User: The target is a bacterial MaoC-like domain-containing protein: MAIEKGQTFSGSEKVDKYRPIYYAGASGDFNPIHIDPEFGKMVGLGGAILQGLCTLAFASKTVTDWAGDPGKLKRLKCRFSAPVLMEDTISIQGTVADVQTGRAKIDLKVVNHNGVEVLQQVEAEVEA
The starting binder is a nanobody: EVQLVESGGGLVQAGGSLRLSCVASGITVEDSILAWYRQPPGNERDWVATIFSGLIRYADSVKGRFTVSRDNAKNTLYLQMNSLEPEDTATYYCWDFNNRIWGQGTLVTVSS

Backbone model:
């Protein structure tokens, strides 16, 4: 696949009410803020919130699906910037920002259905 | 290793103000889900406020009187407490939800 500066790609994930529970089983992160909606409401988070690394995994999946090979993803970084709640829809938009010999830099925009960035400074590098 | 160290507690008259600090190490305050709790003498710890990025929420009992803020350069979380009442007397703790770590607490005593 020829990767060119300016190329775009996208992904979307619906966070159903069971997603944090499935991720808890897979990751071992059973923090009540992720699995107990009443606890999340009580402490002001608005309900259970998705694990931040699961949100980052949505970005990872979008990049690797586009690249066609998970092994091509060499670097992925972000800052967590807003909670992801149950029933949120997360949209991922990737843009090829630069292409160097052997590597492409990808800028990612990761927002909820209200346009709020849930991850910021999201950057990936893929083998070109 | 994660550590949270509270300070700024003391004796204050009703109607007065105090600012508490929670200095963090091993985490970045800006990226963390943090809270203030308080434990009145002889009682359980009560939730006071949560901060996560741009989200700040307060318990009803302190809303409008307490303000949470942070100084990212000093890696410090603050609790500005105004219009203090004797019912605000407690040991105040900061809490990191992800690491599940408490600070050692700072005592606030509000006299009538």
């Amino acid at each position: 696949m020829a990767i060119e500066k300016g190329q775009t790609f996208s992904g979307s994930e619906k966070v159903d009410k069971y997603r944090p529970i499935y991720y808890a089983g897979a990751s071992g992160d059973f923090n009540p803020i992720h699995i107990d909606p009443e606890f999340g409401k009580m402490v002001g988070l608005g309900g259970a919130i998705l694990q931040g690394l699961c949100t980052l995994a949505f970005a990872s999946k979008t990049v690797t699906d586009w690249a066609g090979d998970p092994g091509k993803l060499k670097r992925l970084k972000c800052r967590f910037s807003a909670p992801v709640l149950m029933e949120d829809t997360i949209s991922i938009q990737g843009t090829v920002a630069d292409v160097q010999t052997g590597r492409a830099k990808i800028d990612l925009k990761v927002v909820n259905h209200n346009g709020v960035e849930v991850l910021q400074q999201v950057e990936a590098e893929v083998e070109a | 290793e994660v550590q949270l160290v509270e300070s700024g507690g003391g004796l204050v008259q009703a109607g007065g103000s105090l600012r508490l600090s929670c200095v963090a190490s091993g985490i970045t305050v800006e990226d963390s889900i943090l809270a203030w709790y308080r434990q009145p003498p002889g009682n359980e710890r009560d939730w006071v406020a949560t901060i996560f990025s741009g989200l700040i929420r307060y318990a009803d009992s302190v809303k409008g009187r307490f303000t949470v803020s942070r100084d990212n350069a000093k890696n410090t979380l603050y609790l500005q407490m105004n219009s203090l009442e004797p019912e605000d007397t407690a040991t105040y703790y900061c809490w990191d939800f992800n690491n599940r770590i408490w600070g050692q607490g700072t005592l606030v005593t509000v006299s009538s």
Where do they meet?

Model: On target helices bearing Ile33, Phe39 and Val43, and loops including Asn31, Gly44, Leu45 and Arg79 through Pro83. The binder uses all three CDR loops plus framework Trp47, numbered sequentially rather than by an antibody scheme. Every structure and binding effect here is computed, not measured.

User: Would you keep or drop a change of binder Arg100 to Leu?

Model: Either way; predicted binding doesn't shift. In CDR3, arginine grazes target Asn31 and Pro32, and leucine only Asn31, so the charge seems dispensable. The starting design stays the parent sequence.

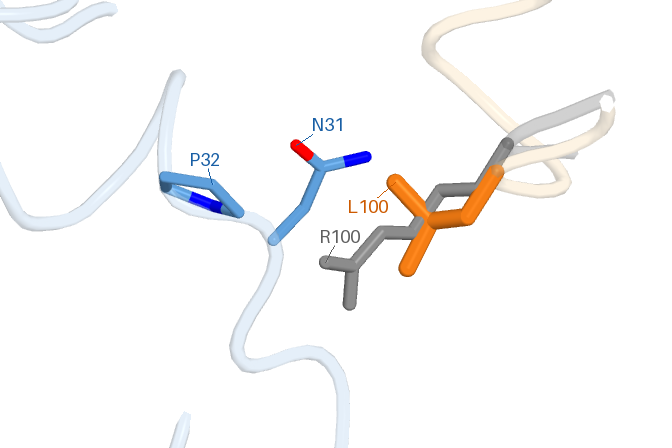
Arg100 to Leu beside target Asn31 and Pro32, with the old side chain gray, the new orange and the target blue. Dashes in these pictures mark polar contacts in a single prediction; some don't hold up in repeat predictions, and the text doesn't count them.

User: Where does Phe52 to Ile with Asn98 to Ile stand against the parent sequence?

Model: Far behind in predicted binding, with no reliable placement. CDR2's Phe52 rests on target Ala82 and Pro83, while CDR3's Asn98 brushes target Asn31, Ile33 and His34. Losing the flat ring may hurt, but either change could be responsible.

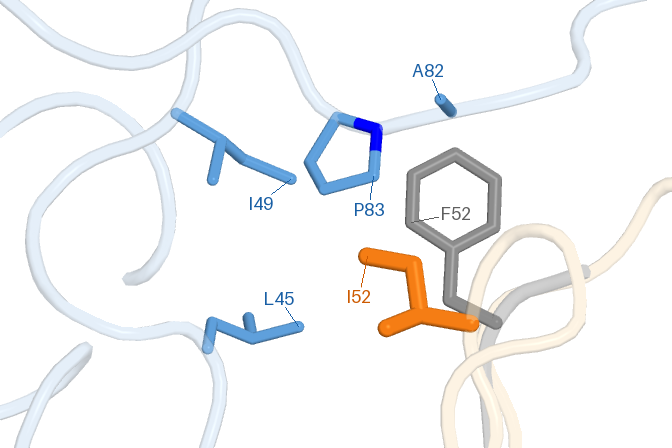
Phe52 to Ile, overlaid on the earlier pose, near target Ala82 and Pro83.

User: Can Asp31 to Thr out-bind the parent sequence?

Model: No, it is predicted to fall far short, and its position is uncertain. CDR1's Asp31 forms a salt bridge with target Arg79. Threonine presumably gives up that attraction without offering much in return.

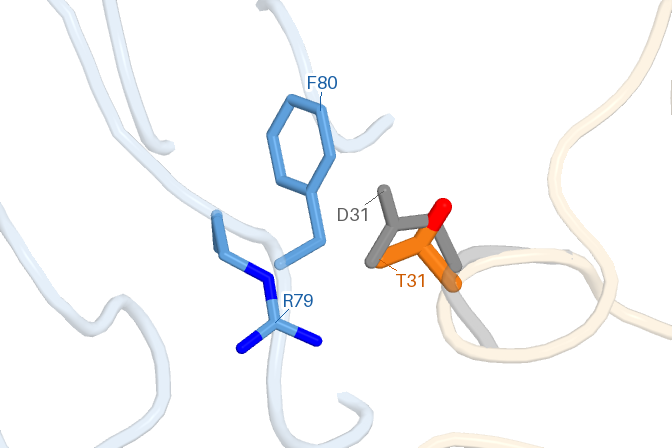
Asp31 to Thr, overlaid on the earlier pose, near target Arg79 and Phe80.

User: Does binder Ile33 to Tyr weaken or strengthen the association?

Model: It weakens it greatly in the prediction, leaving no trustworthy arrangement. This CDR1 isoleucine only skims the target's Ile33, Leu45 and Ile49. Tyrosine may fit that hydrophobic spot poorly, though such light contacts explain little.

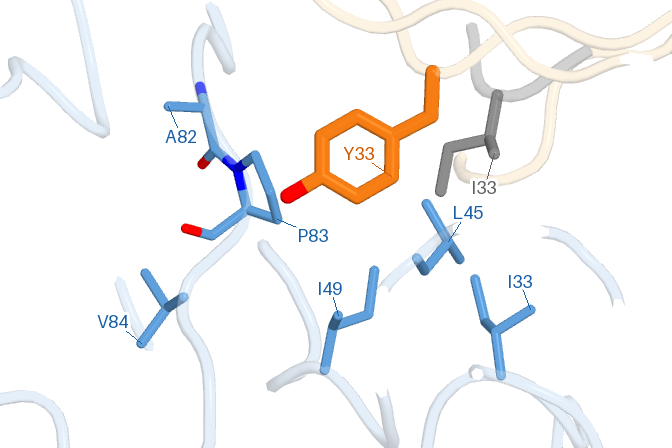
Binder Ile33 to Tyr near target Ile33, Leu45 and Ile49.

User: How does Phe52 to Tyr with Arg100 to Glu affect affinity?

Model: It probably leaves it unchanged, by the prediction. Tyrosine keeps a ring against target Ala82 and Pro83, and glutamate grazes target Asn31 and Pro32 as arginine does, despite its opposite charge. Neither is carried forward.

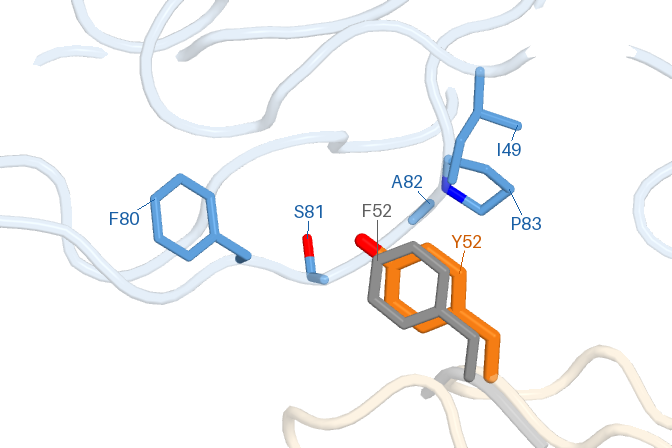
Phe52 to Tyr beside target Ala82 and Pro83.

User: Judge Arg100 to Tyr: does binding drop?

Model: No, computed binding holds steady. Tyrosine presses more fully on target Asn31 and Pro32, and binder Phe52 gains target Phe80. The extra contact brings no clear benefit, so Arg100 stays.

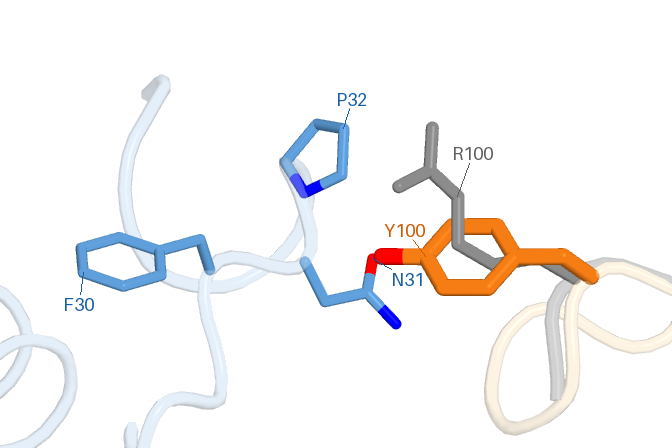
Arg100 to Tyr beside target Phe30, Asn31 and Pro32.

User: Keep or drop binder Ile33 to Val?

Model: Drop it; predicted binding suffers badly, with no dependable docking. Valine is just one carbon smaller than the isoleucine skimming target Ile33, Leu45 and Ile49. Since larger tyrosine also fares poorly, exact shape may matter, perhaps for supporting the binder's loops.

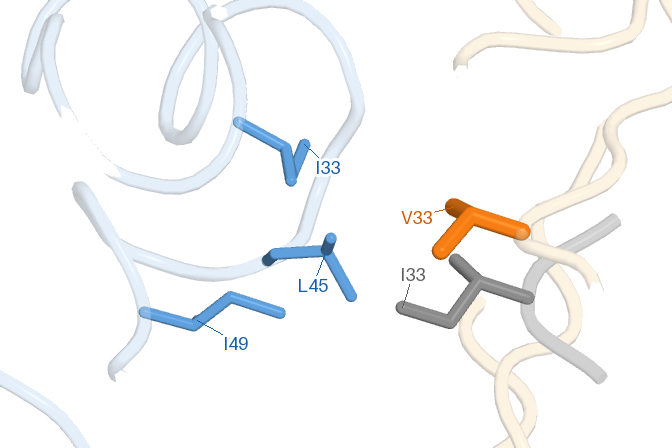
Binder Ile33 to Val near target Ile33, Leu45 and Ile49.

User: Where does Thr50 to Ser with Arg100 to Leu stand?

Model: Far behind the parent sequence in the prediction, without a credible binding position. CDR2's Thr50 hydrogen-bonds to the backbone of target Val43. Leu100 alone is neutral, which points to Ser50. Serine retains a hydroxyl, but threonine's methyl may be needed to orient it.

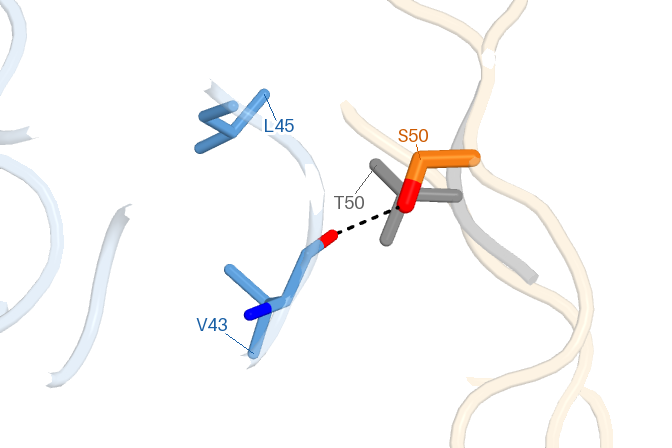
Thr50 to Ser near target Val43 and Leu45.

User: Can Arg100 to Ser out-bind the parent sequence?

Model: No, its predicted binding falls far short, and it cannot be placed with confidence. Arginine's faint contact with target Asn31 and Pro32 doesn't explain this. Leucine, glutamate and tyrosine are all larger than serine, so some bulk may be needed.

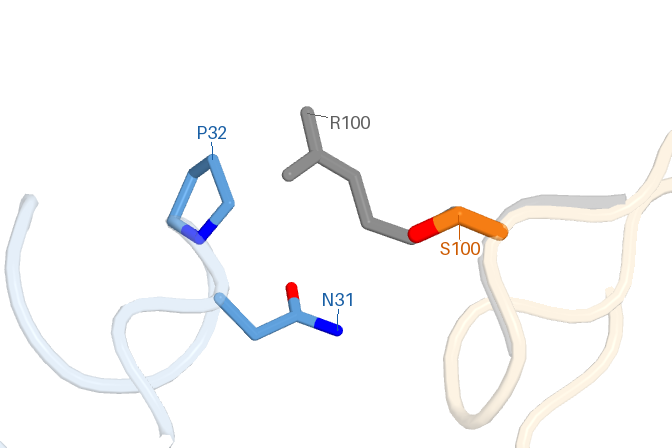
Arg100 to Ser, overlaid on the earlier pose, near target Asn31 and Pro32.

User: Does Ser53 to His with Arg57 to Asn weaken or strengthen the association?

Model: It strengthens it, as modelled. In CDR2, Ser53 touches target Ser81 and hydrogen-bonds to its backbone; histidine bonds to Phe80's backbone instead and lies against both residues. Asn57 keeps arginine's contact with target Gly44 and adds a backbone hydrogen bond there, while binder Arg100 settles against target Asn31. Both new side chains suit exposed backbone, but their effects cannot be separated. This becomes the parent sequence.

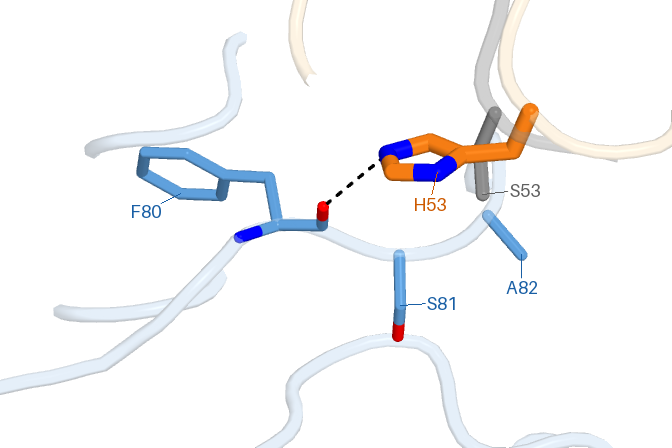
Ser53 to His beside target Phe80, Ser81 and Ala82.

User: How does Thr50 to Phe with Leu55 to His affect affinity?

Model: It probably lowers it sharply, and the predicted arrangement is unreliable. Phenylalanine cannot make threonine's hydrogen bond to target Val43, and histidine puts a polar ring where CDR2's Leu55 meets hydrophobic target Leu45. Either could cause the loss.

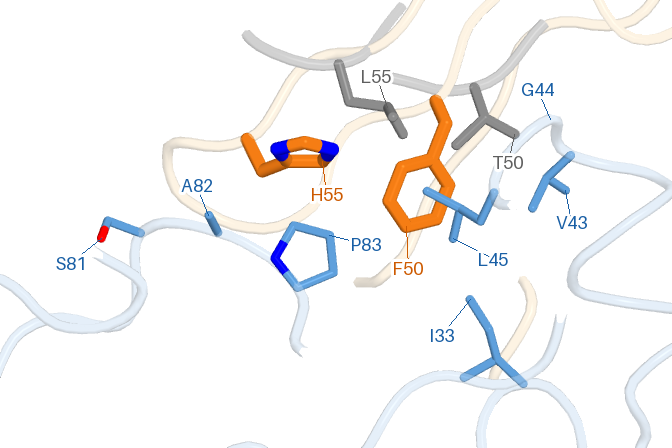
Thr50 to Phe and Leu55 to His near target Val43, Gly44, Leu45 and Pro83.

User: Judge Arg100 to Lys: does binding drop?

Model: No, it holds steady in the prediction. Lysine, also long and positive, leans on target Asn31 just as arginine does. The parent sequence keeps Arg100.

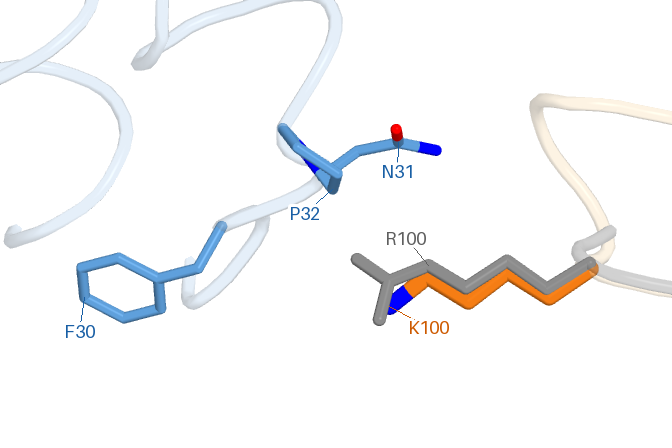
Arg100 to Lys beside target Phe30, Asn31 and Pro32.

User: Keep or drop Asp31 to Glu with Leu55 to Ile?

Model: Drop it; computed binding suffers. Glutamate retains the salt bridge to target Arg79 and adds packing, but isoleucine loses leucine's steady contact with target Leu45. Binder Phe52 trades target Ala82 for Leu45, and His53's hydrogen bond moves from target Phe80 to Ser81. This CDR2 rearrangement may be the cost, though neither change is isolated.

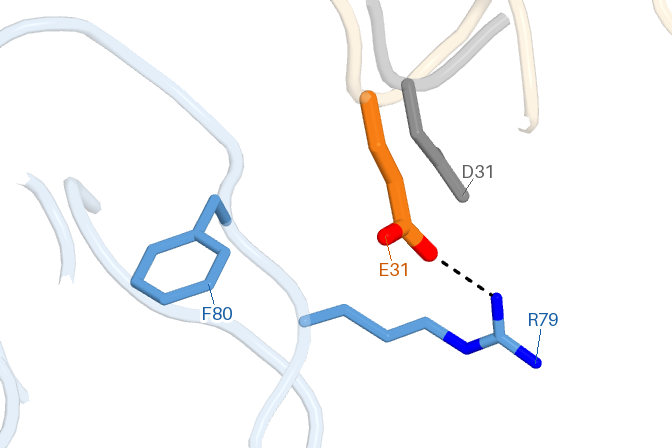
Asp31 to Glu beside target Arg79 and Phe80.

User: Where does Asn98 to Asp stand?

Model: Level with the parent sequence in predicted binding. These similarly shaped side chains both brush target Asn31, Ile33 and His34, though binder Trp47 loses contact with target Met42. Asn98 stays.

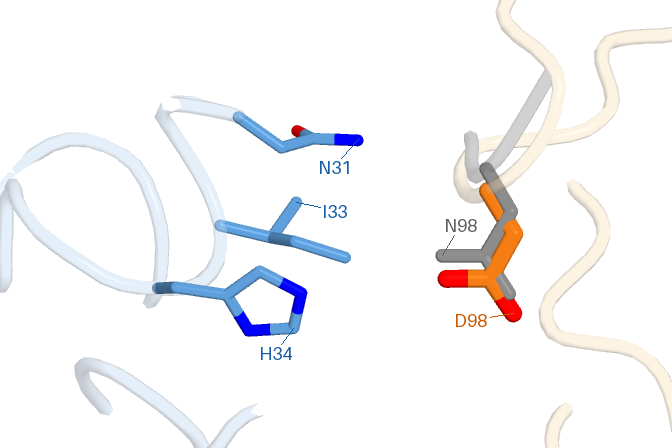
Asn98 to Asp near target Asn31, Ile33 and His34.

User: Can Asn57 to Lys out-bind the parent sequence?

Model: No, it is predicted to fall far short, with no convincing placement. Asparagine's short amide hydrogen-bonds to target Gly44's backbone, which flexible lysine may not reproduce. The starting design docks with arginine here, so charge alone is an unlikely explanation.

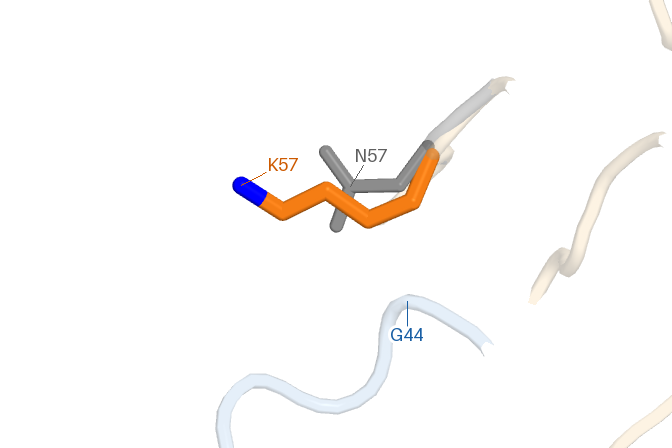
Asn57 to Lys, overlaid on the earlier pose, near target Gly44.

User: Does Thr50 to Val with Arg100 to Ser weaken or strengthen the association?

Model: It weakens it greatly, as computed. Valine has threonine's shape without the hydroxyl, and touches target Gly44 instead of bonding to Val43. Ser100 loses target Asn31, and binder Trp47 loses target Met42. Ser100 is already damaging alone, so valine's share is unclear.

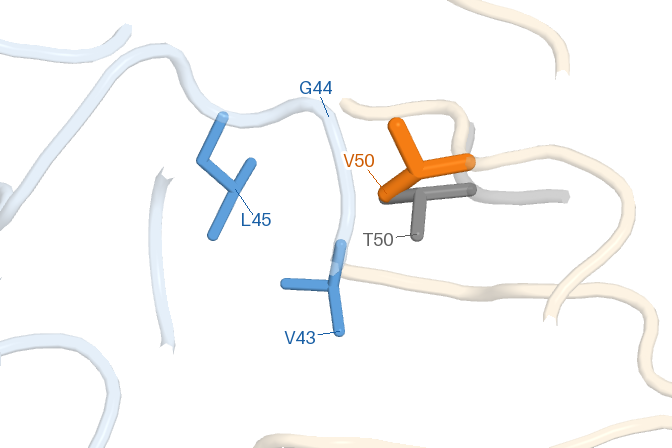
Thr50 to Val beside target Val43, Gly44 and Leu45.

User: How does Asn57 to His with Asn98 to Ser affect affinity?

Model: It probably lowers it steeply, and the modelled complex is doubtful. Histidine's ring may miss asparagine's hydrogen bond to target Gly44, while serine shortens a light contact with target Asn31, Ile33 and His34. The blame cannot be divided.

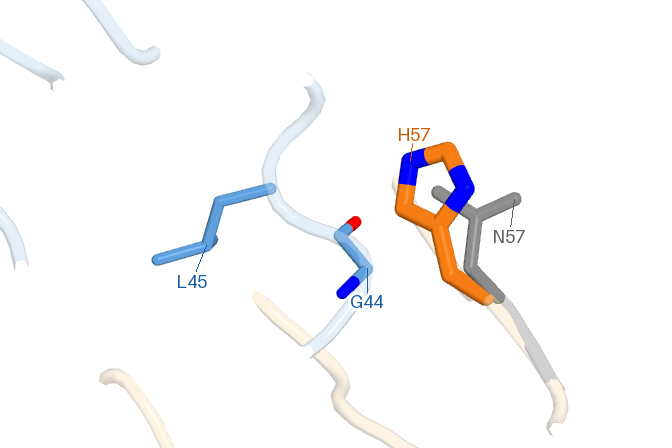
Asn57 to His, overlaid on the earlier pose, near target Gly44 and Leu45.

User: Judge Asp31 to Trp: does binding drop?

Model: No, predicted binding climbs a long way. Tryptophan replaces the salt bridge with packing across target Arg79, Ser81 and Gln120. Binder Phe52 gains target Ser81 and Leu55 gains target Pro83, although binder Glu30's salt bridge to Arg79 and His53's bond to Phe80 disappear. The broad ring, well suited to stacking on arginine, apparently repays the lost charge as small threonine cannot. This becomes the parent sequence.

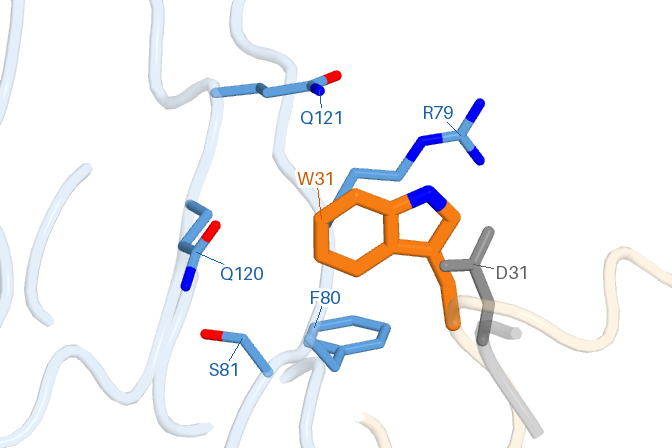
Asp31 to Trp beside target Arg79, Ser81 and Gln120.

User: Keep or drop Phe97 to Gly?

Model: Drop it; predicted binding suffers heavily. CDR3's Phe97 nestles against target Ile33, Phe39 and Val43, and its backbone hydrogen-bonds to target Asn31. Glycine merely grazes Phe39, and the binder shifts. Binder Ile33 now meets target Ile33 and Phe39, and binder Tyr37 bonds to target Met42's backbone, but Trp31 loses Arg79 and Gln120, and Trp47 loses Met42. The phenyl ring seems to anchor the whole interface.

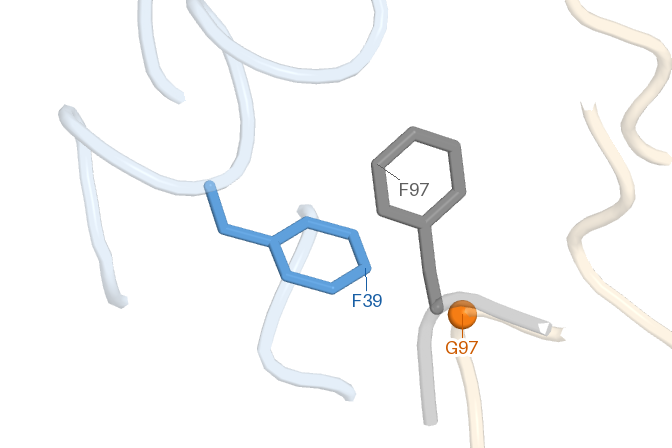
Phe97 to Gly near target Phe39, with the old binder overlaid on the new pose.

User: Which design is best overall?

Model: The one with Asp31 to Trp, Ser53 to His and Arg57 to Asn, confidently modelled and predicted to bind far better than the start: EVQLVESGGGLVQAGGSLRLSCVASGITVEWSILAWYRQPPGNERDWVATIFHGLINYADSVKGRFTVSRDNAKNTLYLQMNSLEPEDTATYYCWDFNNRIWGQGTLVTVSS

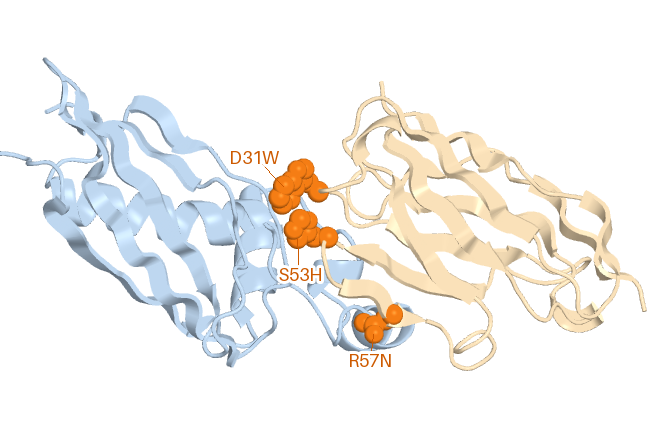
The final complex, target pale blue and binder pale orange, with side chains that differ from the start as orange spheres.

User: What does this target want from a binder?

Model: The predictions favor aromatic side chains at separate patches: Trp31 across target Arg79, Ser81 and Gln120, Phe52 or possibly tyrosine along target Phe80 through Pro83, and Phe97 against target Ile33, Phe39 and Val43. Framework Trp47, never varied, covers target Met42 through Gly44.

They also favor compact polar groups facing exposed backbone, with Thr50 at target Val43 and Asn57 at Gly44. His53, introduced together with Asn57, rests on target Ser81, and Leu55 on Pro83. Binder Ile33 is best retained despite its light contacts, while position 98 accepts aspartate and position 100 takes varied larger side chains.

In the binder, the predictions argue against threonine at 31, tyrosine or valine at 33, lysine at 57, glycine at 97 and serine at 100. Replacing Thr50 or Leu55 also looks risky, though that evidence comes only from paired changes.